# Shaping a minibinder for a plant NAD(P)-binding domain

A histidine stands among the leucines and valines of one helix on our target, an NAD(P)-binding domain-containing protein from flowering plants. An 83-residue minibinder is modelled against this helix and the loops around it.

Target sequence: MVHPEGRLGEAPRPELREHGRISGACFDAARGITPGLKVRGTDYKTTDGTCIRDYIDVTDLVDAHVKALEHAQLHKVGIYNVGTGKGSSVKEFVEACKKATGVDIKVDFLPRRPGDYAEVFSDPSKILRELNWSAQHTNLQESLQVAWRWQKAHRDGYGTTPLVMSS

Starting binder: MPFVNDLDPEEARELRALIRSVTARWLRENGYDPDSGEFRIGARFPVDAEDEDEDFPYPYEDVIRFFDEDEPGEVVIPVRRLQ

Folding the sequences together gives this model.
């Protein structure tokens, strides 16, 4: 279990892999644990200059795993890409985080060196064809809202009943 | 941890544990013994590229390949029914 205060005393995450762990960095900034978020790379050849990735909701991965198990065959290993086929940029991801948290998270955009790939997508055609499975949680803001509500409930420790409900 | 491709290594380990738990429960509910060696259960994520996962002992061809080029990411769902 990750206690919300379990990240207390952690330095802001380094910029080594700015395209991973963005939701955690955004949530830390939204909670005031860090002063903001640093995003490196605004000059990629994409619509808004930031990298584009296919973000796969963990619920969808678990569901795909169960679906593959249902189709398991003797002595065969299924290998599937799990993706939405939908690209989202880092800027779009951060905006979805701002909406999900209701916090205008401070973002510092910094340059990156050339050579990183601008877009990486999953191709889920095999899992759709073979297992009749496709991702169902493809709205970034909705997925982030669920994650944010969970993190807030476990960070503060008072479940779902805020003290101000009688007002 | 909302997204598979946005996890740190600790979150990836937690998700793997969840997958194993969900899979084991499904197996028991369907009359199988998850500890029998009849099934291999696991997942490997892009964040695990440098992390040896002793609980994910699949052959090389079962390993998740995540490319840093324009190739699609791949999350292996290694489910093999042995008998």
């Amino acid at each position: 279990m990750v206690h919300p205060e379990g990240r207390l005393g952690e330095a802001p995450r380094p910029e080594l892999r700015e395209h991973g762990r963005i939701s955690g960095a955004c949530f830390d900034a939204a909670r005031g644990i860090t002063p903001g978020l640093k995003v490196r790379g605004t000059d990629y050849k994409t619509t808004d200059g930031t990298c584009i990735r296919d973000y796969i909701d963990v619920t969808d991965l678990v569901d795909a795993h169960v679906k593959a198990l249902e189709h398991a065959q003797l002595h065969k290993v299924g290998i599937y890409n799990v993706g939405t086929g939908k690209g989202s940029s880092v800027k779009e991801f951060v905006e979805a985080c701002k909406k999900a948290t209701g916090v205008d998270i401070k973002v510092d955009f910094l340059p990156r060196r050339p050579g990183d790939y601008a877009e990486v997508f999953s191709d889920p055609s095999k899992i759709l064809r073979e297992l009749n499975w496709s991702a169902q949680h493809t709205n970034l803001q909705e997925s982030l809202q669920v994650a944010w509500r969970w993190q807030k409930a476990h960070r503060d420790g008072y479940g779902t009943t805020p003290l101000v409900m009688s007002s | 941890m909302p997204f598979v491709n946005d996890l740190d290594p600790e979150e990836a380990r937690e998700l793997r544990a969840l997958i194993r738990s969900v899979t084991a429960r499904w197996l028991r509910e369907n009359g199988y013994d998850p500890d029998s060696g009849e099934f291999r259960i696991g997942a490997r994520f892009p964040v695990d590229a440098e992390d040896e996962d002793e609980d994910f002992p699949y052959p090389y061809e079962d390993v998740i390949r995540f490319f840093d080029e324009d190739e699609p990411g791949e999350v292996v769902i290694p489910v093999r029914r042995l008998q």

Every structure and outcome here is a computer prediction, not a measurement. Each trial changes the best design so far, called the reference. Changes are always in the binder, and target residues are labelled as such.

## The interface margins and the N-terminal loop

Trial 1 combines P72S and R80L. Seemingly, predicted affinity is about the same as the reference's. Loop position 72 makes no steady contact either way. L80, on the second strand, gains packing on target V82, but the pose shifts and D6 and F45 each lose a contact. The starting design remains the reference.

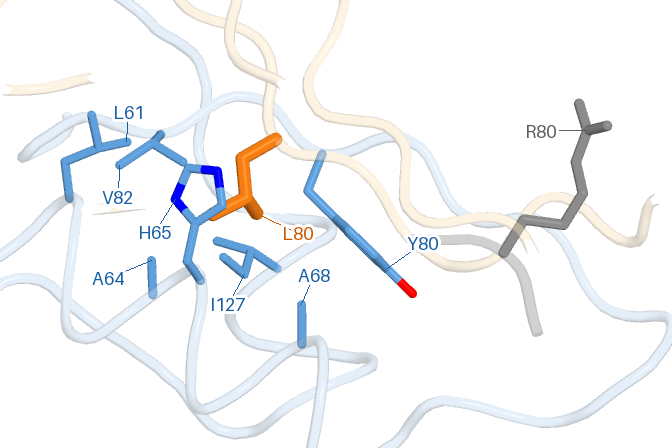
R80L near target H65, Y80 and V82, with old side chains gray, new ones orange and target residues blue. Each close-up shows one of several predicted models, with close polar atoms joined by dashes; the text goes by what most predictions agree on, which may be fewer bonds.

Consider L7Y with R81K, trial 2. Predicted affinity is sharply lowered, and no reliable pose emerges. L7 only grazes target R21, and R81 grazes target Q73 and L74, so the contacts don't explain a loss this large.

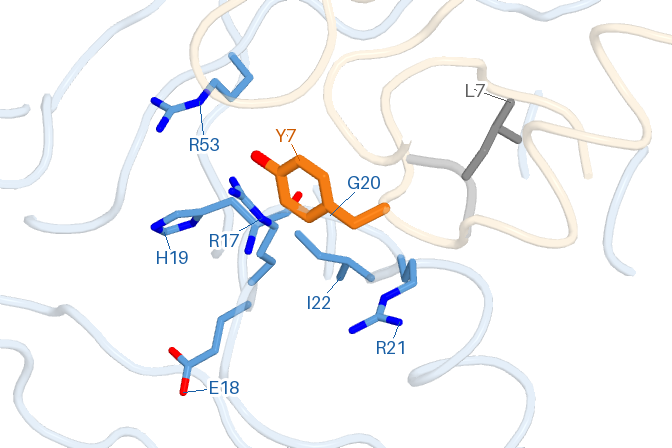
L7Y near target G20, R21 and I22.

Should the binder carry F45Y, as in trial 3, its affinity is expected to hold roughly steady. Loop residue F45 packs on target L61, while the tyrosine finds no lasting contact in a shifted pose. That packing appears dispensable.

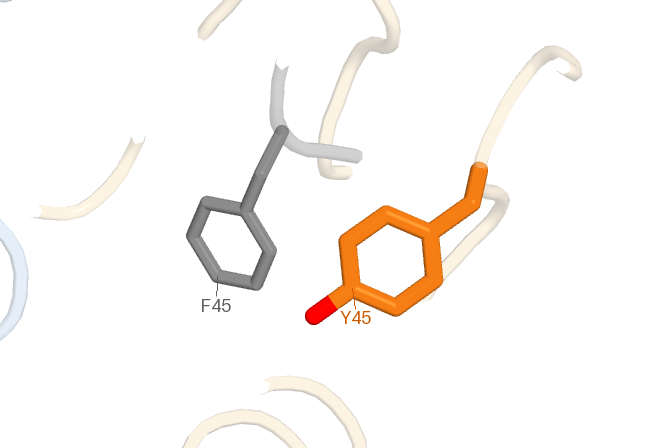
F45Y, with no target residue close enough to draw.

With L7G and P72K in trial 4, predicted affinity is lower, and the pose is uncertain. Neither original residue makes much contact. Both replacements could loosen their loops, but their effects can't be separated.

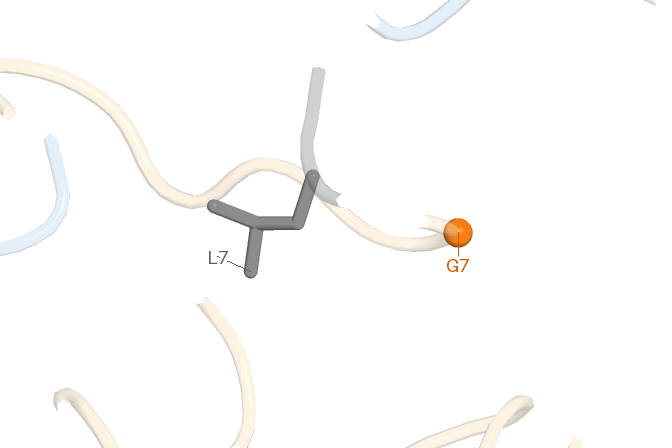
L7G, with no target residue near enough to show.

Take D6P with D62N, trial 5. Predicted affinity is greatly lowered, with no dependable pose. D6 hydrogen-bonds to the backbone of target R21, I22 and S23 and to the S23 side chain, which proline's side chain cannot do. D62, in the second helix, has no steady contact, so D6P is the likelier cause.

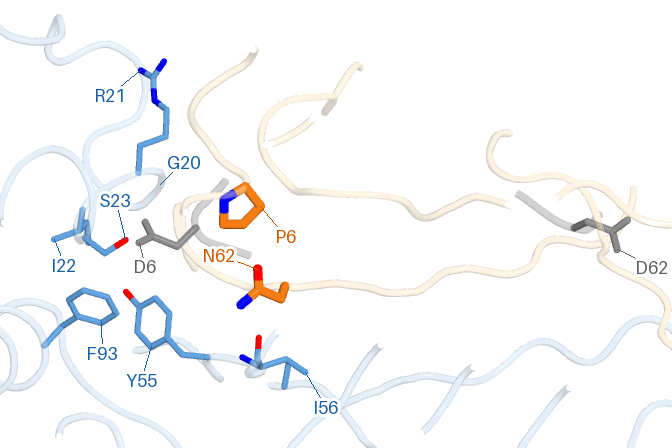
D6P and D62N, with target R21, I22 and S23.

Give the binder F3E and I19Y in trial 6, and its predicted affinity falls steeply, leaving no trustworthy pose. F3 nestles among target Y55, I56, D57, F93, L140, S143 and L144, a largely hydrophobic pocket that should suit a carboxylate poorly. Tyrosine may also crowd the spot where I19, in the first helix, meets target L61 and H65.

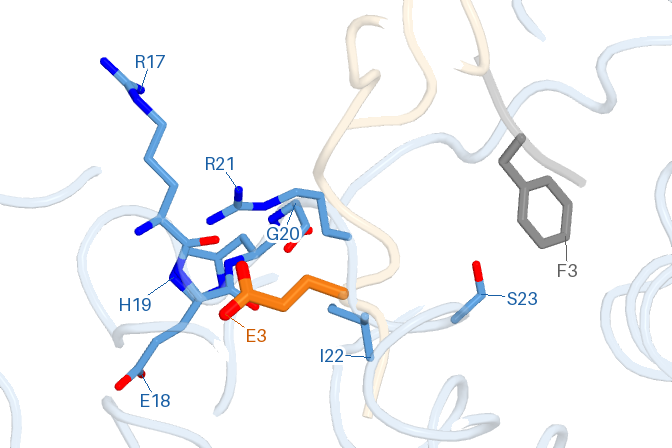
F3E, shown with target R21, I22 and S23.

Trial 7 pairs V4F with D6S. Affinity is predicted to be lower, and the pose is unresolved. V4 shares a backbone hydrogen bond with target I56 and packs on target I56, V58 and L61. Phenylalanine may be too large there, and serine may be too short to replace D6's bonds.

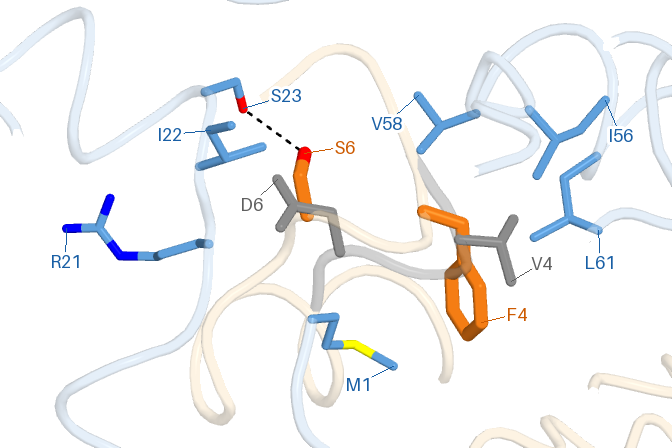
V4F and D6S near target R21, S23, I56 and L61.

Consider D6N alone, trial 8. Modelled affinity is lowered. In a shifted pose, asparagine keeps the hydrogen bonds to target I22 and S23 but loses the one to target R21's backbone, along with the packing on I22. Since the shape hardly changes, the charge probably matters: a carboxylate suits both the neighbouring arginine and the backbone NH groups at the start of a helix.

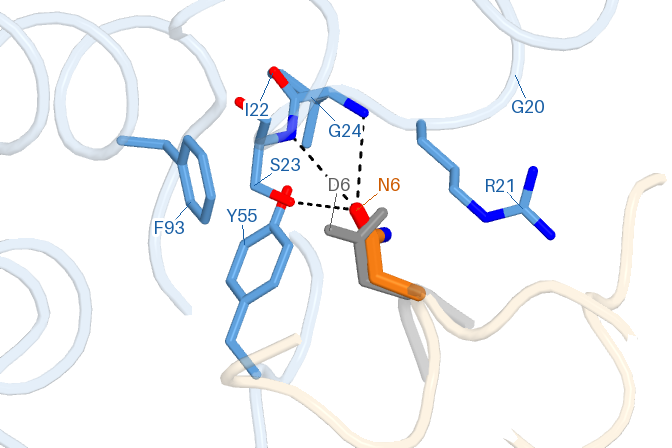
D6N beside target R21, I22 and S23.

Should the binder carry E69D and R80L, as in trial 9, its predicted affinity stays about level. Loop position 69 has no steady contact before or after. The pose shifts, and this time L80 merely brushes target Q73, L74 and H75, suggesting that leucine has no settled place here.

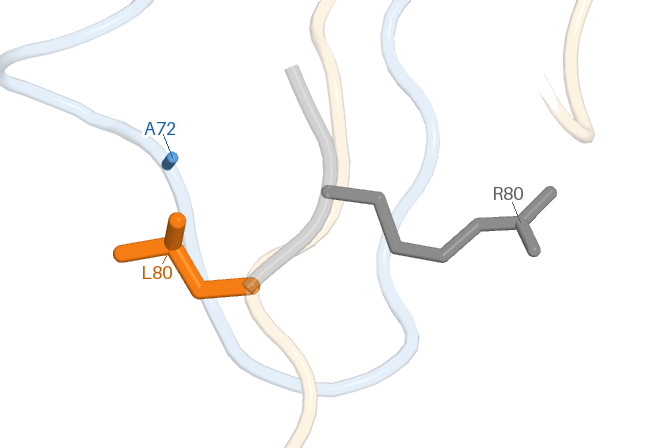
R80L near target A72.

Trial 10 tries F45H. Seemingly, predicted affinity is much the same. Like tyrosine, histidine gives up the packing on target L61 as the pose shifts, again at no evident cost. The reference is still the starting design.

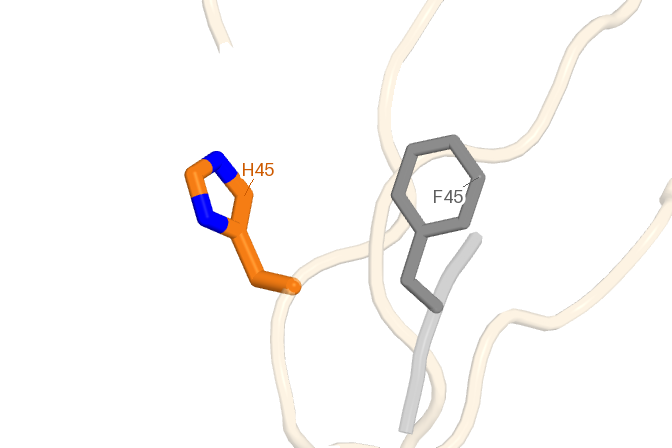
F45H, with no target residue within drawing range.

## The second strand and the first helix

Consider M1F with V75Q, trial 11. Predicted affinity is raised, and this becomes the reference. F1 packs on target V58, which methionine only grazed. Q75 makes a backbone hydrogen bond with target V82, where valine had no steady contact. As the pose shifts, W26, F39 and I41 gain packing on target V66, A72 and H65, respectively. Either change could be responsible.

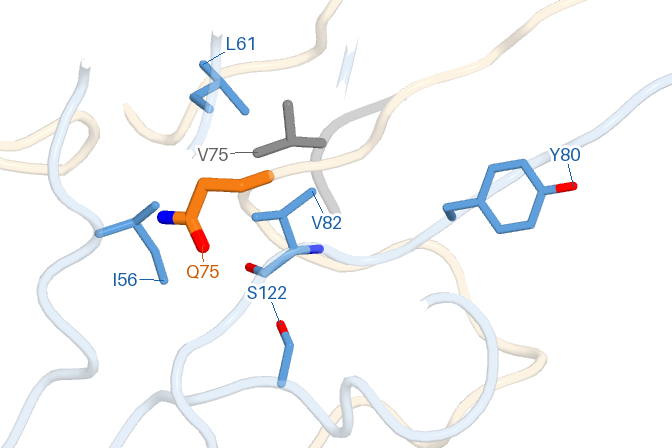
V75Q near target I56, V82 and S122.

Put V79T into this reference for trial 12, and its affinity is expected to fall. V79 packs on target A68 and G78 and pairs with the latter's backbone. Threonine holds none of this, and in the shifted pose Q75 loses its bond to target V82 and I77 loses packing on target A64 and H65. A hydroxyl in place of a methyl probably suits this nonpolar contact poorly, unsettling the strand.

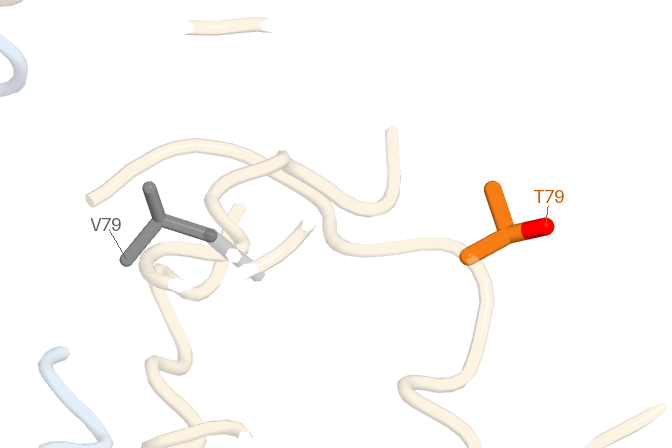
V79T, with no target residue close enough to appear.

With P78L in trial 13, predicted affinity is higher, and the change is kept. Proline only skims target G78 and I79, whereas leucine packs on target V77 and I79. The pose shifts, and F66 also reaches target I79. Leucine likely offers both more hydrophobic reach and a backbone better suited to a strand.

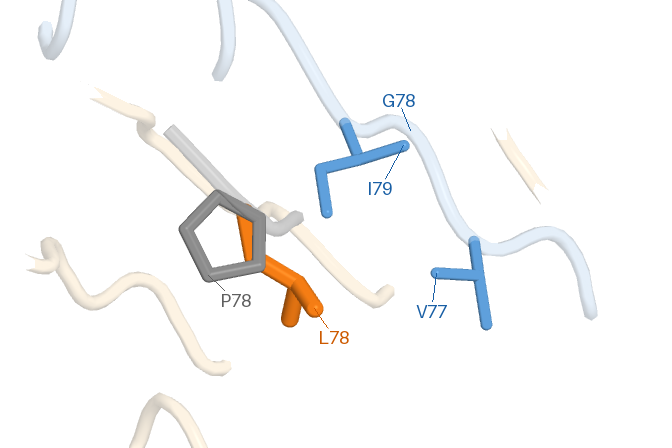
P78L beside target V77, G78 and I79.

Now take W26L, trial 14. Predicted affinity is sharply lowered. This first-helix tryptophan spans target V66, L69 and E70, while leucine reaches only the first two. The pose shifts, and G73, Q75 and L78 lose contacts with target N81, I56 and I79, respectively. The broad ring seems to help seat the whole binder.

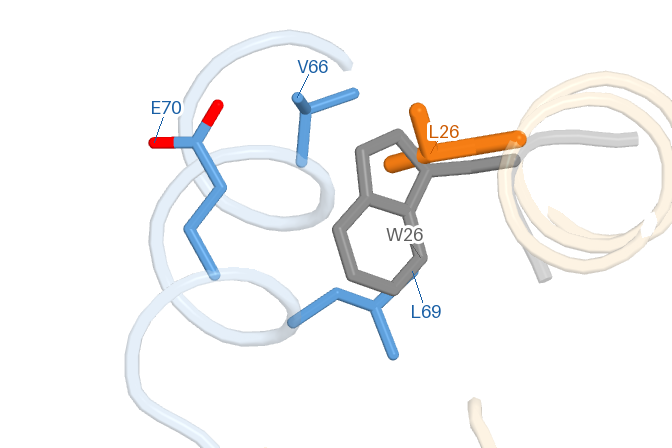
W26L against target V66, L69 and E70.

Should the binder carry E74A and R80E, as in trial 15, its predicted affinity rises, giving a new reference. A74 trades glutamate's packing on target V120 for a light touch on target S122, and E80 packs on target V77 as arginine did. Q75 gains a hydrogen bond to target S122, G42's backbone gains one to target H65, and Y58 meets target V77, though L78 and V79 each lose some packing. Alanine may let the loop settle, but neither change is tested alone.

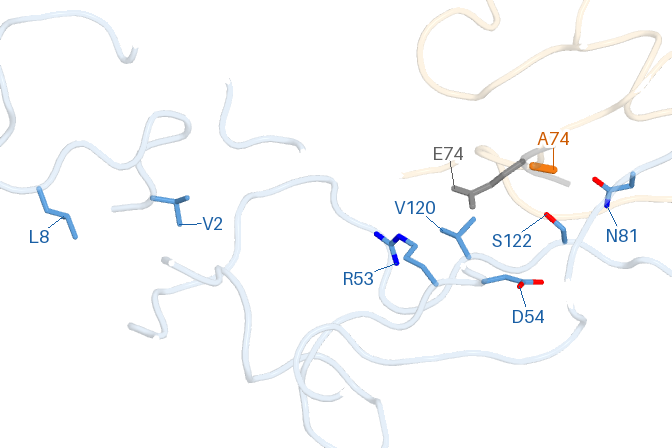
E74A near target N81, V120 and S122.

## The contact around target R21

Trial 16 combines D6Y and I19L. Predicted affinity is far lower. Y6 rests on target G20 and loses all of aspartate's hydrogen bonds. L19 adds target L61 and V62 to its contact with target H65, while F66, Q75 and V76 each lose a contact. The missing bonds at position 6 are the likelier explanation.

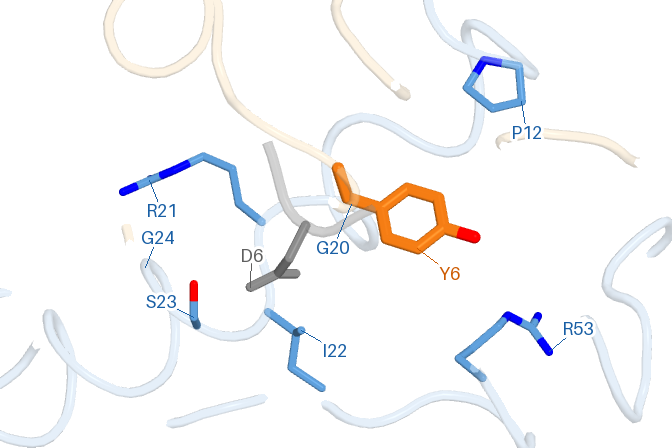
D6Y near target G20, R21 and S23.

Consider D6F with Y58F, trial 17. Predicted affinity is greatly lowered. F6 packs on target R53, and its ring cannot replace the hydrogen bonds. Loop residue 58 loses its contact with target V77, and the shifted pose takes F67 off target I79, Y80 and N81. The result fits the other changes at D6, though Y58F may contribute.

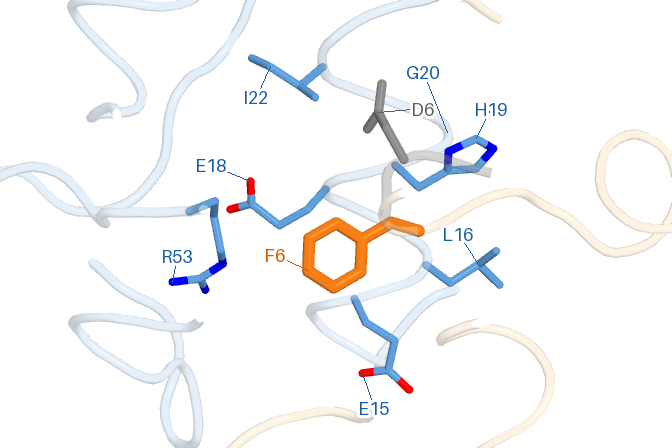
D6F near target G20, I22 and R53.

## The whole interface

The best design comes from trial 15 and carries M1F, E74A, V75Q, P78L and R80E. Its modelled interface is confident, and it is predicted to bind far better than the start.

Final binder: FPFVNDLDPEEARELRALIRSVTARWLRENGYDPDSGEFRIGARFPVDAEDEDEDFPYPYEDVIRFFDEDEPGAQVILVERLQ

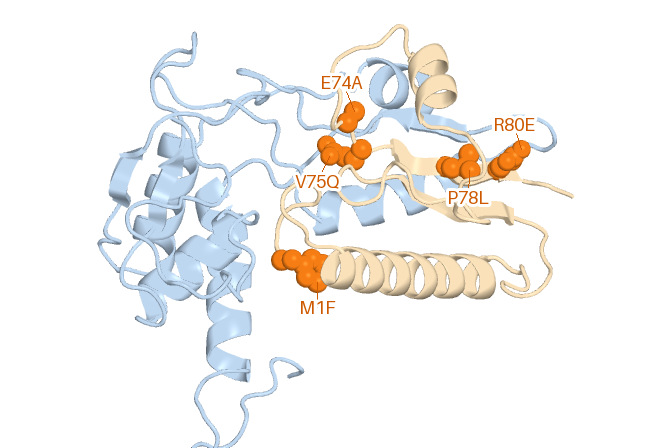
The final complex, with the target pale blue, the binder pale orange and changed side chains as orange spheres.

At the N-terminus, the predictions favor aspartate at position 6, bonded to target I22 and S23 and lying beside target R21. Even asparagine falls short. They also support keeping aromatic F3 in the pocket by target F93 and compact V4 against target I56, although both are changed only in pairs.

Along the target helix bearing H65, they favor a large aromatic at position 26, over target V66, L69 and E70. The second strand does best with nonpolar side chains: I77 on target L61, A64 and H65, L78 on target I79, and V79 on target A68. Q75 adds hydrogen bonds to target V82 and S122. Position 45 tolerates other rings, and position 80 accepts varied chemistry.

The predictions argue against removing the carboxylate at 6, shrinking W26, making 79 polar or retaining proline at 78. Charge at position 3 and bulk at 4 also look risky, as does replacing L7, though that evidence comes only from paired changes.